# Designing a nanobody against the transcription factor Pcc1

The target is the transcription factor Pcc1 from Geoglobus, and the binder is a nanobody.

Target sequence: MRAKIEISGKKDWLRILKEIFVEKPEDRRSRAKVYLTDEKFVIEIIADDLIALRASVNSYLRLIRACIGTLEVIENG

Starting nanobody sequence: QVQLQESGGGLVQPGGSLRLSCAASGSDIRILMMGWYRQPPGKQREWVATILSRGSIHYADSVKGRFAISRDNAKNTVYLQMNDLKPEDTAVYYCNALTEDGASWGQGTQVTVSS

Predicted structure:
Amino acid sequence: MRAKIEISGKKDWLRILKEIFVEKPEDRRSRAKVYLTDEKFVIEIIADDLIALRASVNSYLRLIRACIGTLEVIENG
Amino acid sequence: QVQLQESGGGLVQPGGSLRLSCAASGSDIRILMMGWYRQPPGKQREWVATILSRGSIHYADSVKGRFAISRDNAKNTVYLQMNDLKPEDTAVYYCNALTEDGASWGQGTQVTVSS
Repeated sequence: MRAKIEISGKKDWLRILKEIFVEKPEDRRSRAKVYLTDEKFVIEIIADDLIALRASVNSYLRLIRACIGTLEVIENG
Repeated sequence: QVQLQESGGGLVQPGGSLRLSCAASGSDIRILMMGWYRQPPGKQREWVATILSRGSIHYADSVKGRFAISRDNAKNTVYLQMNDLKPEDTAVYYCNALTEDGASWGQGTQVTVSS
């Protein structure tokens, strides 16, 4: 099963997100690829089943939420 | 939860220097970024500097060229070297860390720049 998370925004934010998010090593049930395009930060997740997919997606979304306040401060400084 | 302990604050004359330290402990959770904030008397807390896990560094405009953030990964410690200190740098300085579980804050260390 596959999921893709795409985030659009300012170029500096996308570079910071890429640096924060480290590609996780493959485990038995899921893996992810994290990369930039010119306009997007992308997380591609491949999981064996829906349970593994949900857990991986939720983990990434939690990290994005935790980053939001810090990114706003960096932008306004 | 990551626990943060600041040290190195004190009283210094204008033009002087101080080095703040922030030691992180109490968790095996990966730290994604660390930074320094300050709260001047009667004002809201403001950002000073941030260092990301891969070494990228960002500063507030008011401290660029005078302050330097650095990290010792072996000690899980972040430093703020403050040079050419001015009375307006007077504040309580707080360490902040971002982990997978969210942000953690230290208790703060007082920096006073006065004749």

Structures and outcomes alike are computed: every verdict below rests on a predicted interface, and no affinity has been measured. Residues are numbered sequentially along each chain.

## Arg30 to Lys

Q: The starting design is the first incumbent. What happens when Arg30, in the binder's CDR1, changes to Lys?

A: Predicted binding is unchanged, and the starting design remains the incumbent. Its own pose is too uncertain to say what Arg30 does at the interface. Lys30 makes only light contact with the target's Glu23. Both side chains are positively charged, so the change probably alters little by itself.

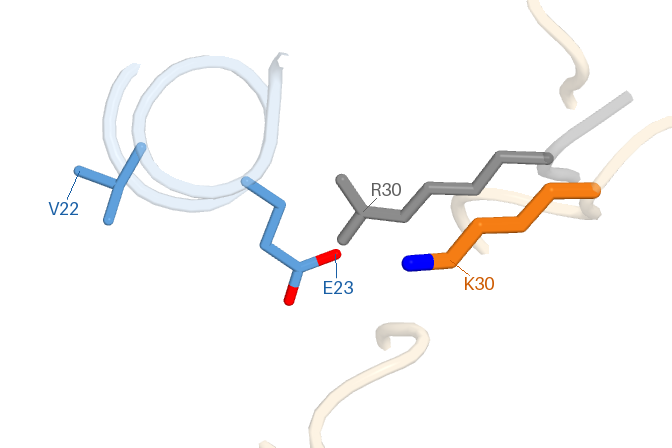
Close-up of Arg30 to Lys, with the old side chain in gray, the new one in orange and the target's Val22 and Glu23 in blue. The close-ups each come from a single predicted structure, whose polar contacts are dashed; the text goes by what most predictions agree on, which may be fewer bonds.

## Ser53 to Asn

Q: Ser53 sits in the binder's CDR2. How does the starting design fare with the slightly larger, still polar Asn there?

A: The change leaves predicted binding where it was, so the incumbent stays. Neither Ser53 nor Asn53 has a reliably modelled position against the target. There are no contacts to compare, and the result says little about what this position needs.

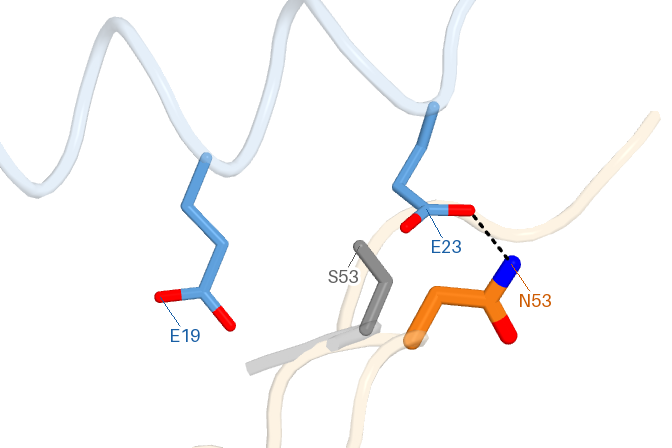
Close-up of Ser53 to Asn, with the target's Glu19 and Glu23.

## Thr50 to Tyr

Q: Thr50 is another CDR2 residue of the binder. What does a large aromatic side chain do in its place?

A: Again, predicted binding is unchanged, and the starting design is kept. The contacts of Thr50 cannot be read with confidence, while Tyr50 only grazes the target's Ile16. The extra size apparently finds little surface to cover, which would fit the flat result.

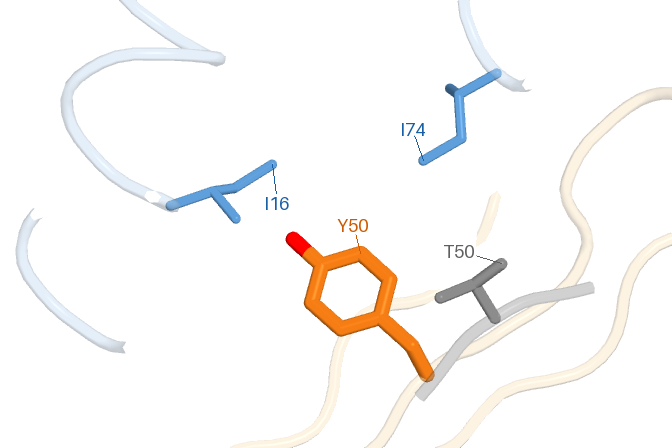
Close-up of Thr50 to Tyr, with the target's Ile16 and Ile74.

## Arg30 to Lys with Glu100 to Ala

Q: Here two changes are made together in the starting design: Arg30 to Lys in CDR1, and Glu100 to Ala in CDR3. How does the pair compare with the incumbent?

A: Predicted binding is much stronger, and this design becomes the incumbent. Lys30 now rests against Glu23 and Pro25 of the target and forms a salt bridge with Glu23, a natural pairing of opposite charges. Ala100 lies against the target's Lys24.

Lys30 alone made no difference in the starting design, so the gain appears only once Ala100 is present. Whether Ala100 would manage it without Lys30 is untested. Nor do the contacts say why Ala helps, since a negative Glu might have been expected to suit Lys24.

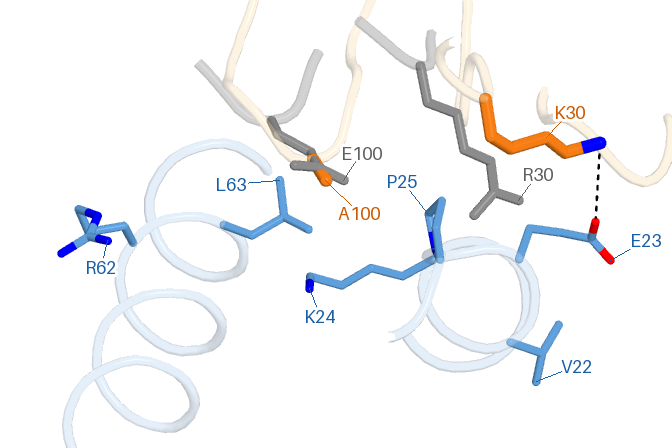
Close-up of Arg30 to Lys and Glu100 to Ala, with the target's Val22, Glu23, Lys24, Pro25, Arg62 and Leu63.

## His58 to Trp

Q: His58 lies in the binder's CDR2. What does the incumbent gain or lose when it becomes Trp?

A: Predicted binding is improved, and the Trp58 design takes over as the incumbent. His58 rests against the target's Ile74. Trp58 keeps that contact and adds Ile16. A likely reason is size and greasiness: Trp offers a broader nonpolar surface to these two Ile residues.

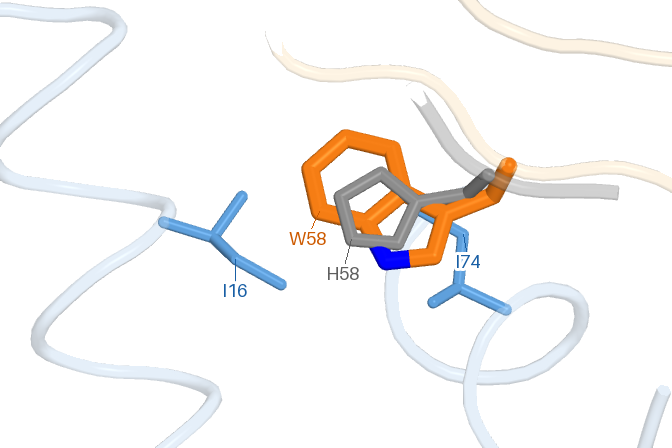
Close-up of His58 to Trp, with the target's Ile16 and Ile74.

## Lys30 to Arg with Ser56 to Asp

Q: Two changes go into the incumbent: Lys30 returns to Arg in CDR1, and Ser56 becomes Asp in CDR2. How does this design do?

A: Predicted binding is weaker, so the incumbent is kept. Arg30 still rests against the target's Pro25 but loses both the packing and the salt bridge that Lys30 has with Glu23. At position 56, Ser hydrogen-bonds to the target's Glu19 through both its backbone and its side chain. Asp56 instead forms a salt bridge with the target's Arg15 while sitting close to Glu19, which is also negative.

Elsewhere, Thr50 gains Ile74 and Ala100 gains Pro25, but Leu52 loses its packing against Glu19. The lost charge pair at 30 and the like charges at 56 could both contribute, and this design cannot separate them.

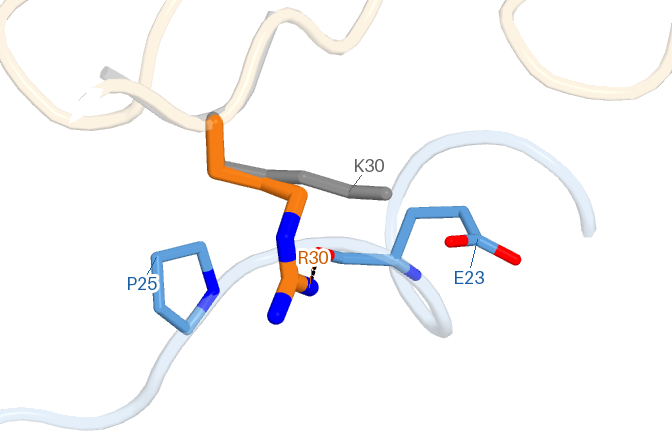
Close-up of Lys30 to Arg, with the target's Glu23 and Pro25.

## Leu98 to Val with Thr99 to Trp

Q: Both changes fall in the binder's CDR3: Leu98 to Val and Thr99 to Trp. Does the incumbent hold up with them?

A: It does not: predicted binding is much weaker, and the incumbent stays. In the incumbent, Leu98 lies snugly against the target's Leu63. Val98 makes only light contact with Leu63, Ala66, Cys67 and Thr70, while Trp99 touches Leu63 as lightly as Thr99 does.

The whole pose also shifts. Lys30 loses Pro25, and Trp47 loses Val73 and Gly77. New contacts from Leu32 to Leu63, Met33 to Ile20 and Tyr37 to Thr70 do not make up for this. The shorter Val may fill the space by Leu63 less well, but the bulky Trp arrives with it, so the blame stays shared.

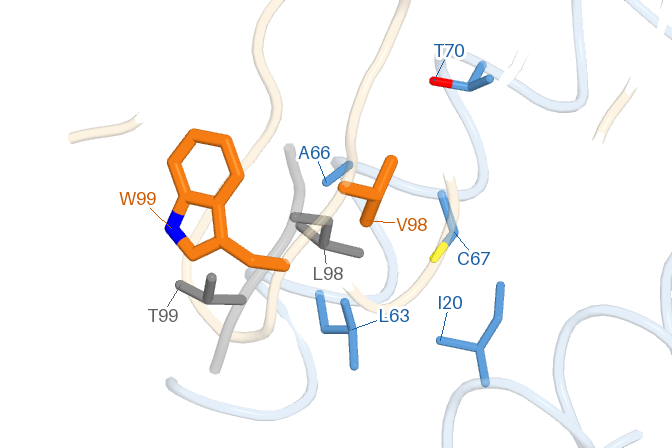
Close-up of Leu98 to Val and Thr99 to Trp, with the target's Ile20, Leu63, Ala66, Cys67 and Thr70.

## Ser56 to Asp with Leu98 to Ile

Q: One change is in CDR2, Ser56 to Asp, and one is in CDR3, Leu98 to Ile. How does the incumbent respond to the pair?

A: Predicted binding is reduced, and the incumbent is not replaced. Asp56 loses the hydrogen bonds that Ser56 makes to the target's Glu19 and leaves a like charge beside it. Ile98 moves from Leu63 to Ala66.

Leu32 now reaches Leu63, Met33 reaches Ile20 and Thr50 reaches Ile74. In exchange, Leu52 and Arg54 lose packing against Glu19, and Asp61 loses its packing against Gly77. Repulsion between Asp56 and Glu19 is a plausible part of the loss, though the change at 98 could account for some or all of it.

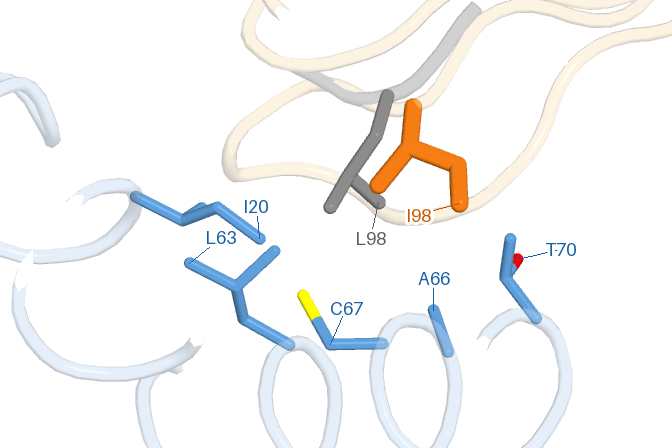
Close-up of Leu98 to Ile, with the target's Ile20, Leu63, Ala66, Cys67 and Thr70.

## Leu98 to Tyr

Q: What if Leu98, in CDR3, changes to the larger, aromatic Tyr and nothing else is altered?

A: Predicted binding is much weaker, and the incumbent carries on. Tyr98 rests against the target's Ala66 rather than Leu63, and the binder's Leu32 moves onto Leu63. With a single change, the loss traces to position 98. Tyr is probably too bulky to take the place that Leu occupies beside Leu63.

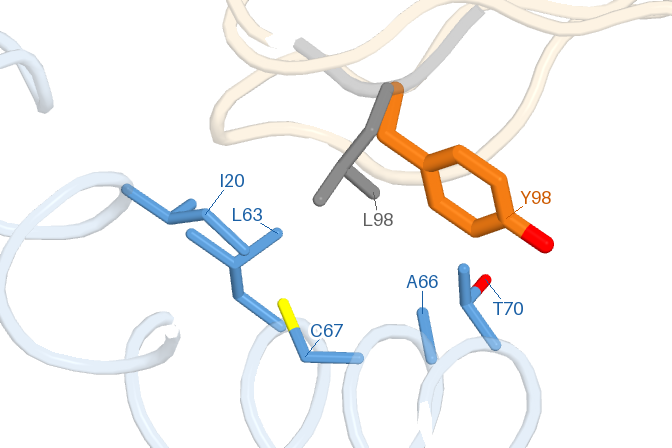
Close-up of Leu98 to Tyr, with the target's Ile20, Leu63, Ala66, Cys67 and Thr70.

## Thr50 to Asn with Asp101 to Gly

Q: Thr50 in CDR2 becomes Asn, and Asp101 in CDR3 becomes Gly. What do these two changes do to the incumbent?

A: They leave predicted binding much weaker, so neither is carried forward. Thr50 lightly touches the target's Thr70, and Asp101 lightly touches Arg62. After the changes, neither residue has a reliably modelled place at the interface. Such faint starting contacts do not explain so large a drop, and the pair does not show which change matters more.

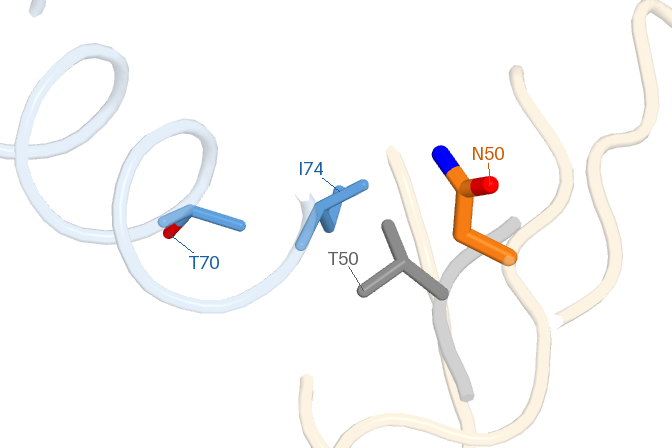
Close-up of Thr50 to Asn, with the target's Thr70 and Ile74.

## Arg54 to Tyr

Q: Arg54 sits in the binder's CDR2. Can Tyr, which is large but uncharged, stand in for it?

A: Not fully, since predicted binding is weaker and the incumbent stays. Arg54 rests against Glu19, Val22 and Glu23 of the target and forms a salt bridge with Glu23. Tyr54 keeps all three packing contacts but has only a hydrogen bond to Glu23. Ser53 also gains packing against Glu23. As the packing survives, the lost positive charge is the likeliest reason for the drop.

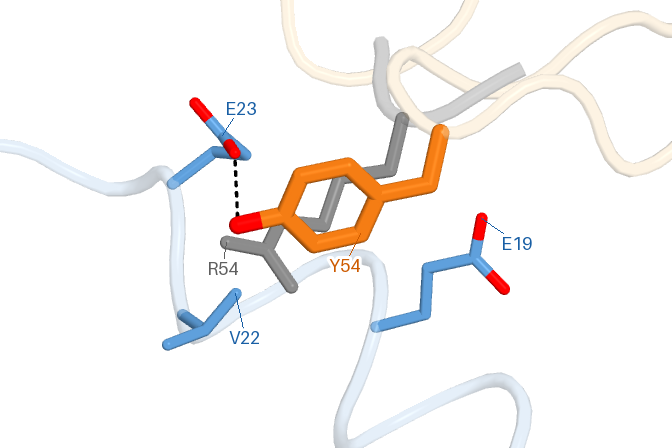
Close-up of Arg54 to Tyr, with the target's Glu19, Val22 and Glu23.

## Leu98 to Ile

Q: Ile is as large and as greasy as Leu, but branched differently. How does it perform at position 98 as the only change?

A: Predicted binding is reduced, and Leu98 is retained in the incumbent. Ile98 again trades the target's Leu63 for Ala66. Leu32 picks up Leu63, and Met33 picks up Ile20 and Cys67, yet the design still falls behind. Size and polarity barely differ here, so side-chain shape is the probable cause.

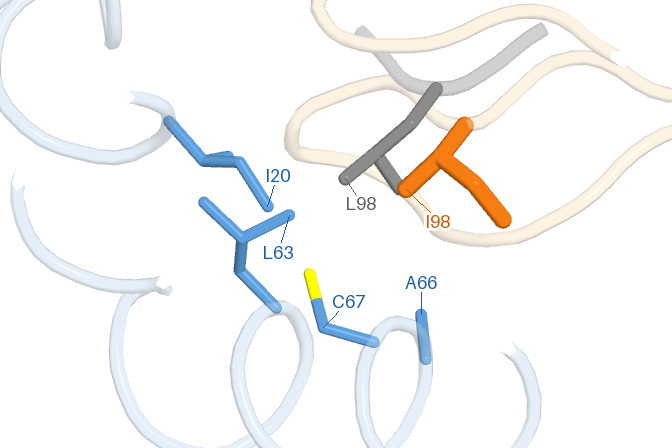
Close-up of Leu98 to Ile, with the target's Ile20, Leu63, Ala66 and Cys67.

## Arg54 to His

Q: His is smaller than Arg and usually carries little or no positive charge. What becomes of the incumbent when it replaces Arg54 in CDR2?

A: Predicted binding is much weaker, and the incumbent keeps its Arg. His54 still lies against the target's Glu23 and hydrogen-bonds to it, but the salt bridge is gone, along with the packing against Glu19 and Val22. The shorter side chain seems to cost reach as well as charge.

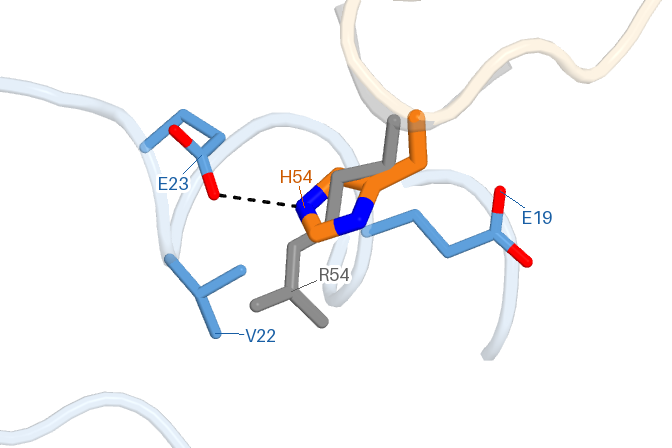
Close-up of Arg54 to His, with the target's Glu19, Val22 and Glu23.

## Ser56 to Arg

Q: Ser56, in CDR2, now changes to the long, positively charged Arg. Where does that leave the design?

A: Predicted binding is stronger, and the Arg56 design becomes the incumbent. The hydrogen bonds from Ser56 to the target's Glu19 give way to a salt bridge between Arg56 and the same residue. Thr50 gains packing against Ile74, while Asp61 loses its packing against Gly77. Opposite charges meeting at Glu19 offer a simple explanation for the gain.

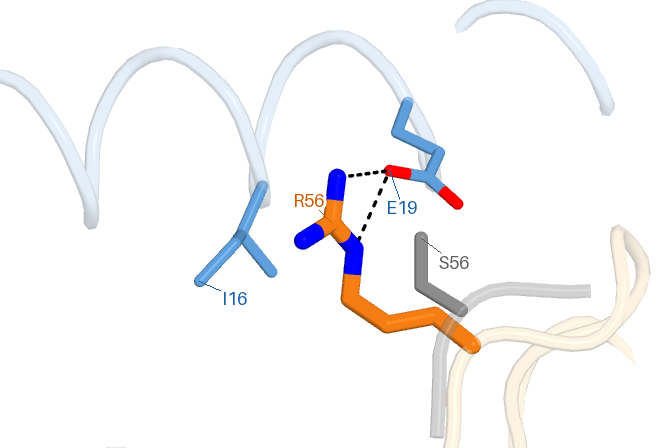
Close-up of Ser56 to Arg, with the target's Ile16 and Glu19.

## Trp58 to Leu with Asp101 to Ser

Q: Trp58 in CDR2 changes to Leu, and Asp101 in CDR3 changes to Ser. How does the incumbent take the pair?

A: Predicted binding is much reduced, and the incumbent remains. Trp58 lies against Ile16 and Ile74 of the target, but Leu58 only brushes Ile16. Asp101's light touch on Arg62 disappears with Ser.

Thr50 also loses Ile74, Trp47 loses Gly77 and Leu32 loses Lys24. Leu32 gains Leu63, Met33 gains Ile20 and Tyr37 gains Val73. The smaller surface of Leu58 is a reasonable suspect, although the change at 101 is not ruled out.

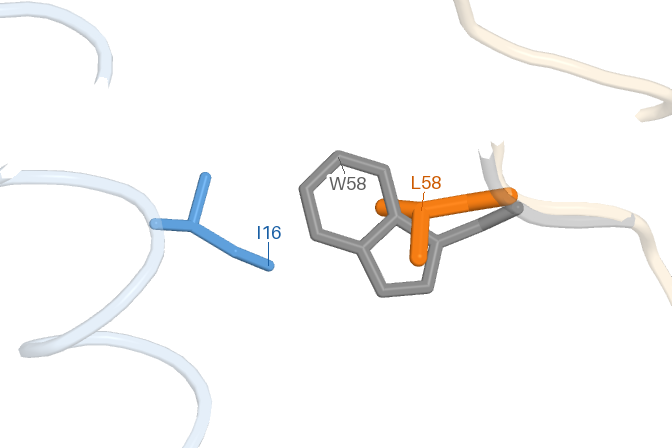
Close-up of Trp58 to Leu, with the old binder laid onto the new pose and the target's Ile16 shown.

## Leu32 to Ile

Q: Leu32 is in the binder's CDR1. Does its close relative Ile serve equally well?

A: Predicted binding is much weaker, so Leu32 stays in the incumbent. Leu32 rests against Ile20, Glu23 and Lys24 of the target. Ile32 keeps Ile20 but swaps the other two for Leu63. Nearby, Lys30 loses its packing and its salt bridge with Glu23, and Leu52 loses Glu19. The altered side-chain shape is presumably what disturbs this part of the interface.

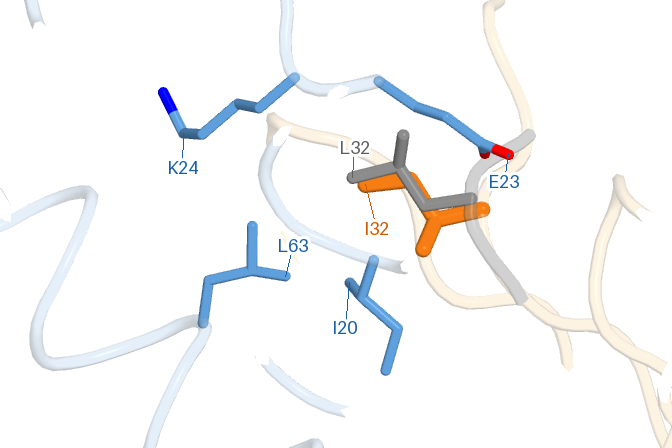
Close-up of Leu32 to Ile, with the target's Ile20, Glu23, Lys24 and Leu63.

## Met34 to Arg with Asp101 to Thr

Q: Met34 in CDR1 becomes Arg, and Asp101 in CDR3 becomes Thr. What does this pair do to the incumbent?

A: Predicted binding is unchanged, and the incumbent stays as it is. Neither Met34 nor Arg34 holds a steady contact with the target. Asp101 gives up only its light touch on Arg62, and Leu98 gains packing against Ala66. With so little at stake at either position, a flat result is unsurprising.

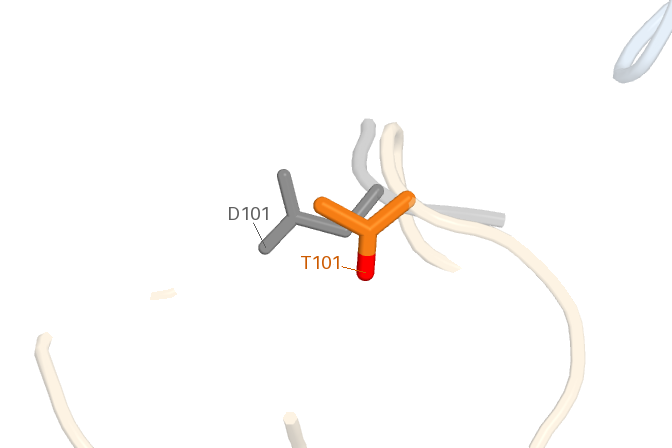
Close-up of Asp101 to Thr, where no target residue is close enough to be drawn.

## Tyr59 to Arg

Q: Tyr59 lies at the end of the binder's CDR2 region. What follows when it changes to Arg?

A: No difference appears in predicted binding, and the incumbent keeps Tyr59. Neither side chain makes a steady contact with the target, so a large change in chemistry here probably has little to act on.

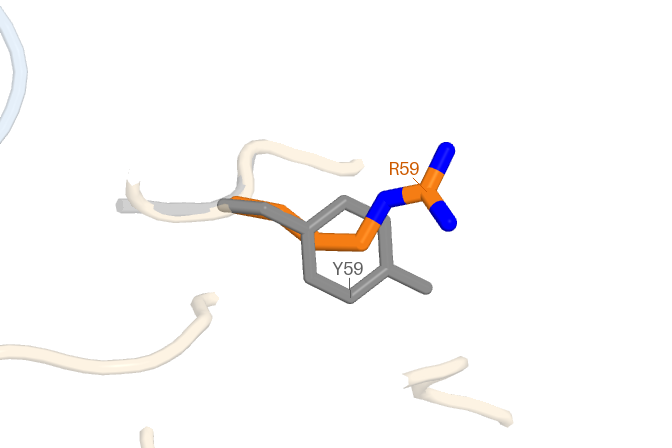
Close-up of Tyr59 to Arg, where no target residue is close enough to be drawn.

## Leu98 to Asp

Q: Position 98 in CDR3 now receives a negative charge, Leu to Asp. How does the incumbent fare?

A: Predicted binding is much weaker, and Leu98 is kept. Asp98 rests against the target's Ala66 and hydrogen-bonds to Thr70, but the packing against Leu63 is lost. Leu32 takes up Leu63 and lets go of Lys24, and Ala100 loses Lys24 too. The backbone-to-backbone hydrogen bond between Asp61 and the target's Gly77 also goes, while Met33 gains Ile20 and Tyr37 gains Val73. A charged side chain is likely a poor match for the greasy surface around Leu63.

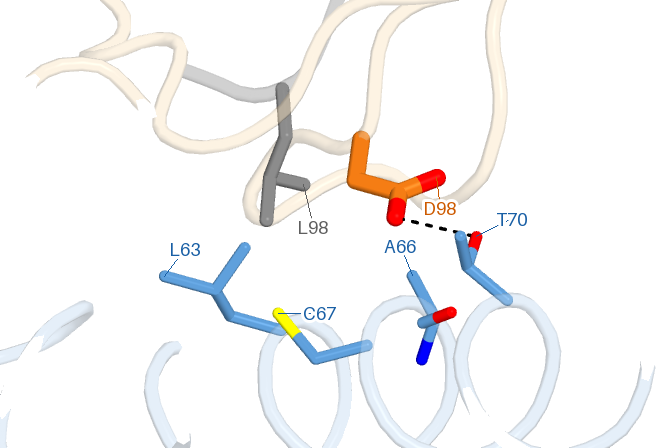
Close-up of Leu98 to Asp, with the target's Leu63, Ala66, Cys67 and Thr70.

## The overall best design

The overall best is the last incumbent, which differs from the starting design by Lys30, Arg56, Trp58 and Ala100. Its predicted binding is much stronger than the start's, and its interface is modelled with confidence.

Final nanobody sequence: QVQLQESGGGLVQPGGSLRLSCAASGSDIKILMMGWYRQPPGKQREWVATILSRGRIWYADSVKGRFAISRDNAKNTVYLQMNDLKPEDTAVYYCNALTADGASWGQGTQVTVSS

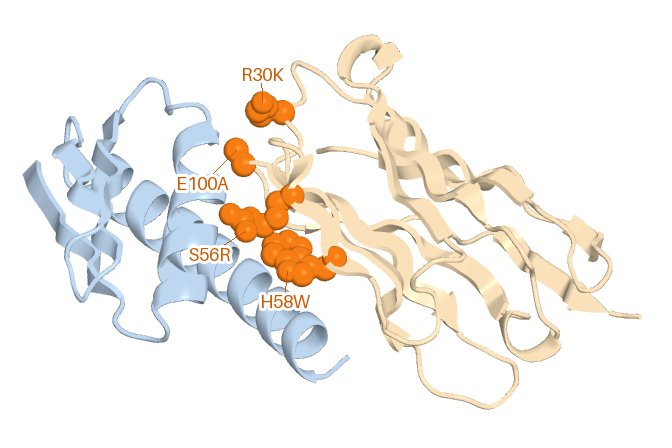
The whole final complex, with the target in pale blue, the binder in pale orange and the side chains that differ from the start as orange spheres.

## What this target wants from a binder

The predictions favor positive charge facing the target's acidic helix. Arg54 pairs with Glu23, and both uncharged Tyr and smaller His do worse there. Arg56 pairs with Glu19 and improves on Ser. Asp at 56 is best avoided, though it was tried only alongside other changes. Lys30 also pairs with Glu23, but its benefit was seen only together with Ala100, and a return to Arg was tested in a placed interface only alongside Asp56.

They also favor well-shaped greasy side chains. Leu98 against Leu63 is the clearest case: Ile, Tyr and Asp each weaken predicted binding on their own, and Val does so alongside Trp99. Leu32 is similarly particular, as even Ile costs a great deal. At 58, the broad Trp covers Ile16 and Ile74 better than His, and Leu fares badly in a pair with Ser101.

Trp47 against Val73, Ile74 and Gly77, Met33 against Cys67 and Thr70, and Leu52 against Glu19 and Ile20 complete the modelled interface. None of them was varied, so their importance is inferred from contacts alone.

Positions without steady contact look more forgiving. Tyr59 accepts Arg, and Met34 accepts Arg in a pair with Thr101. Asp101 is less clear: Thr is tolerated in that pair, while Gly and Ser appear only in pairs that lose. Thr50 is also uncertain, since Asn was tried only with Gly101, and Tyr only before the pose was settled. The safest course the predictions suggest is to keep the charge pairs and the Leu98 contact intact, and to explore where the target is out of reach.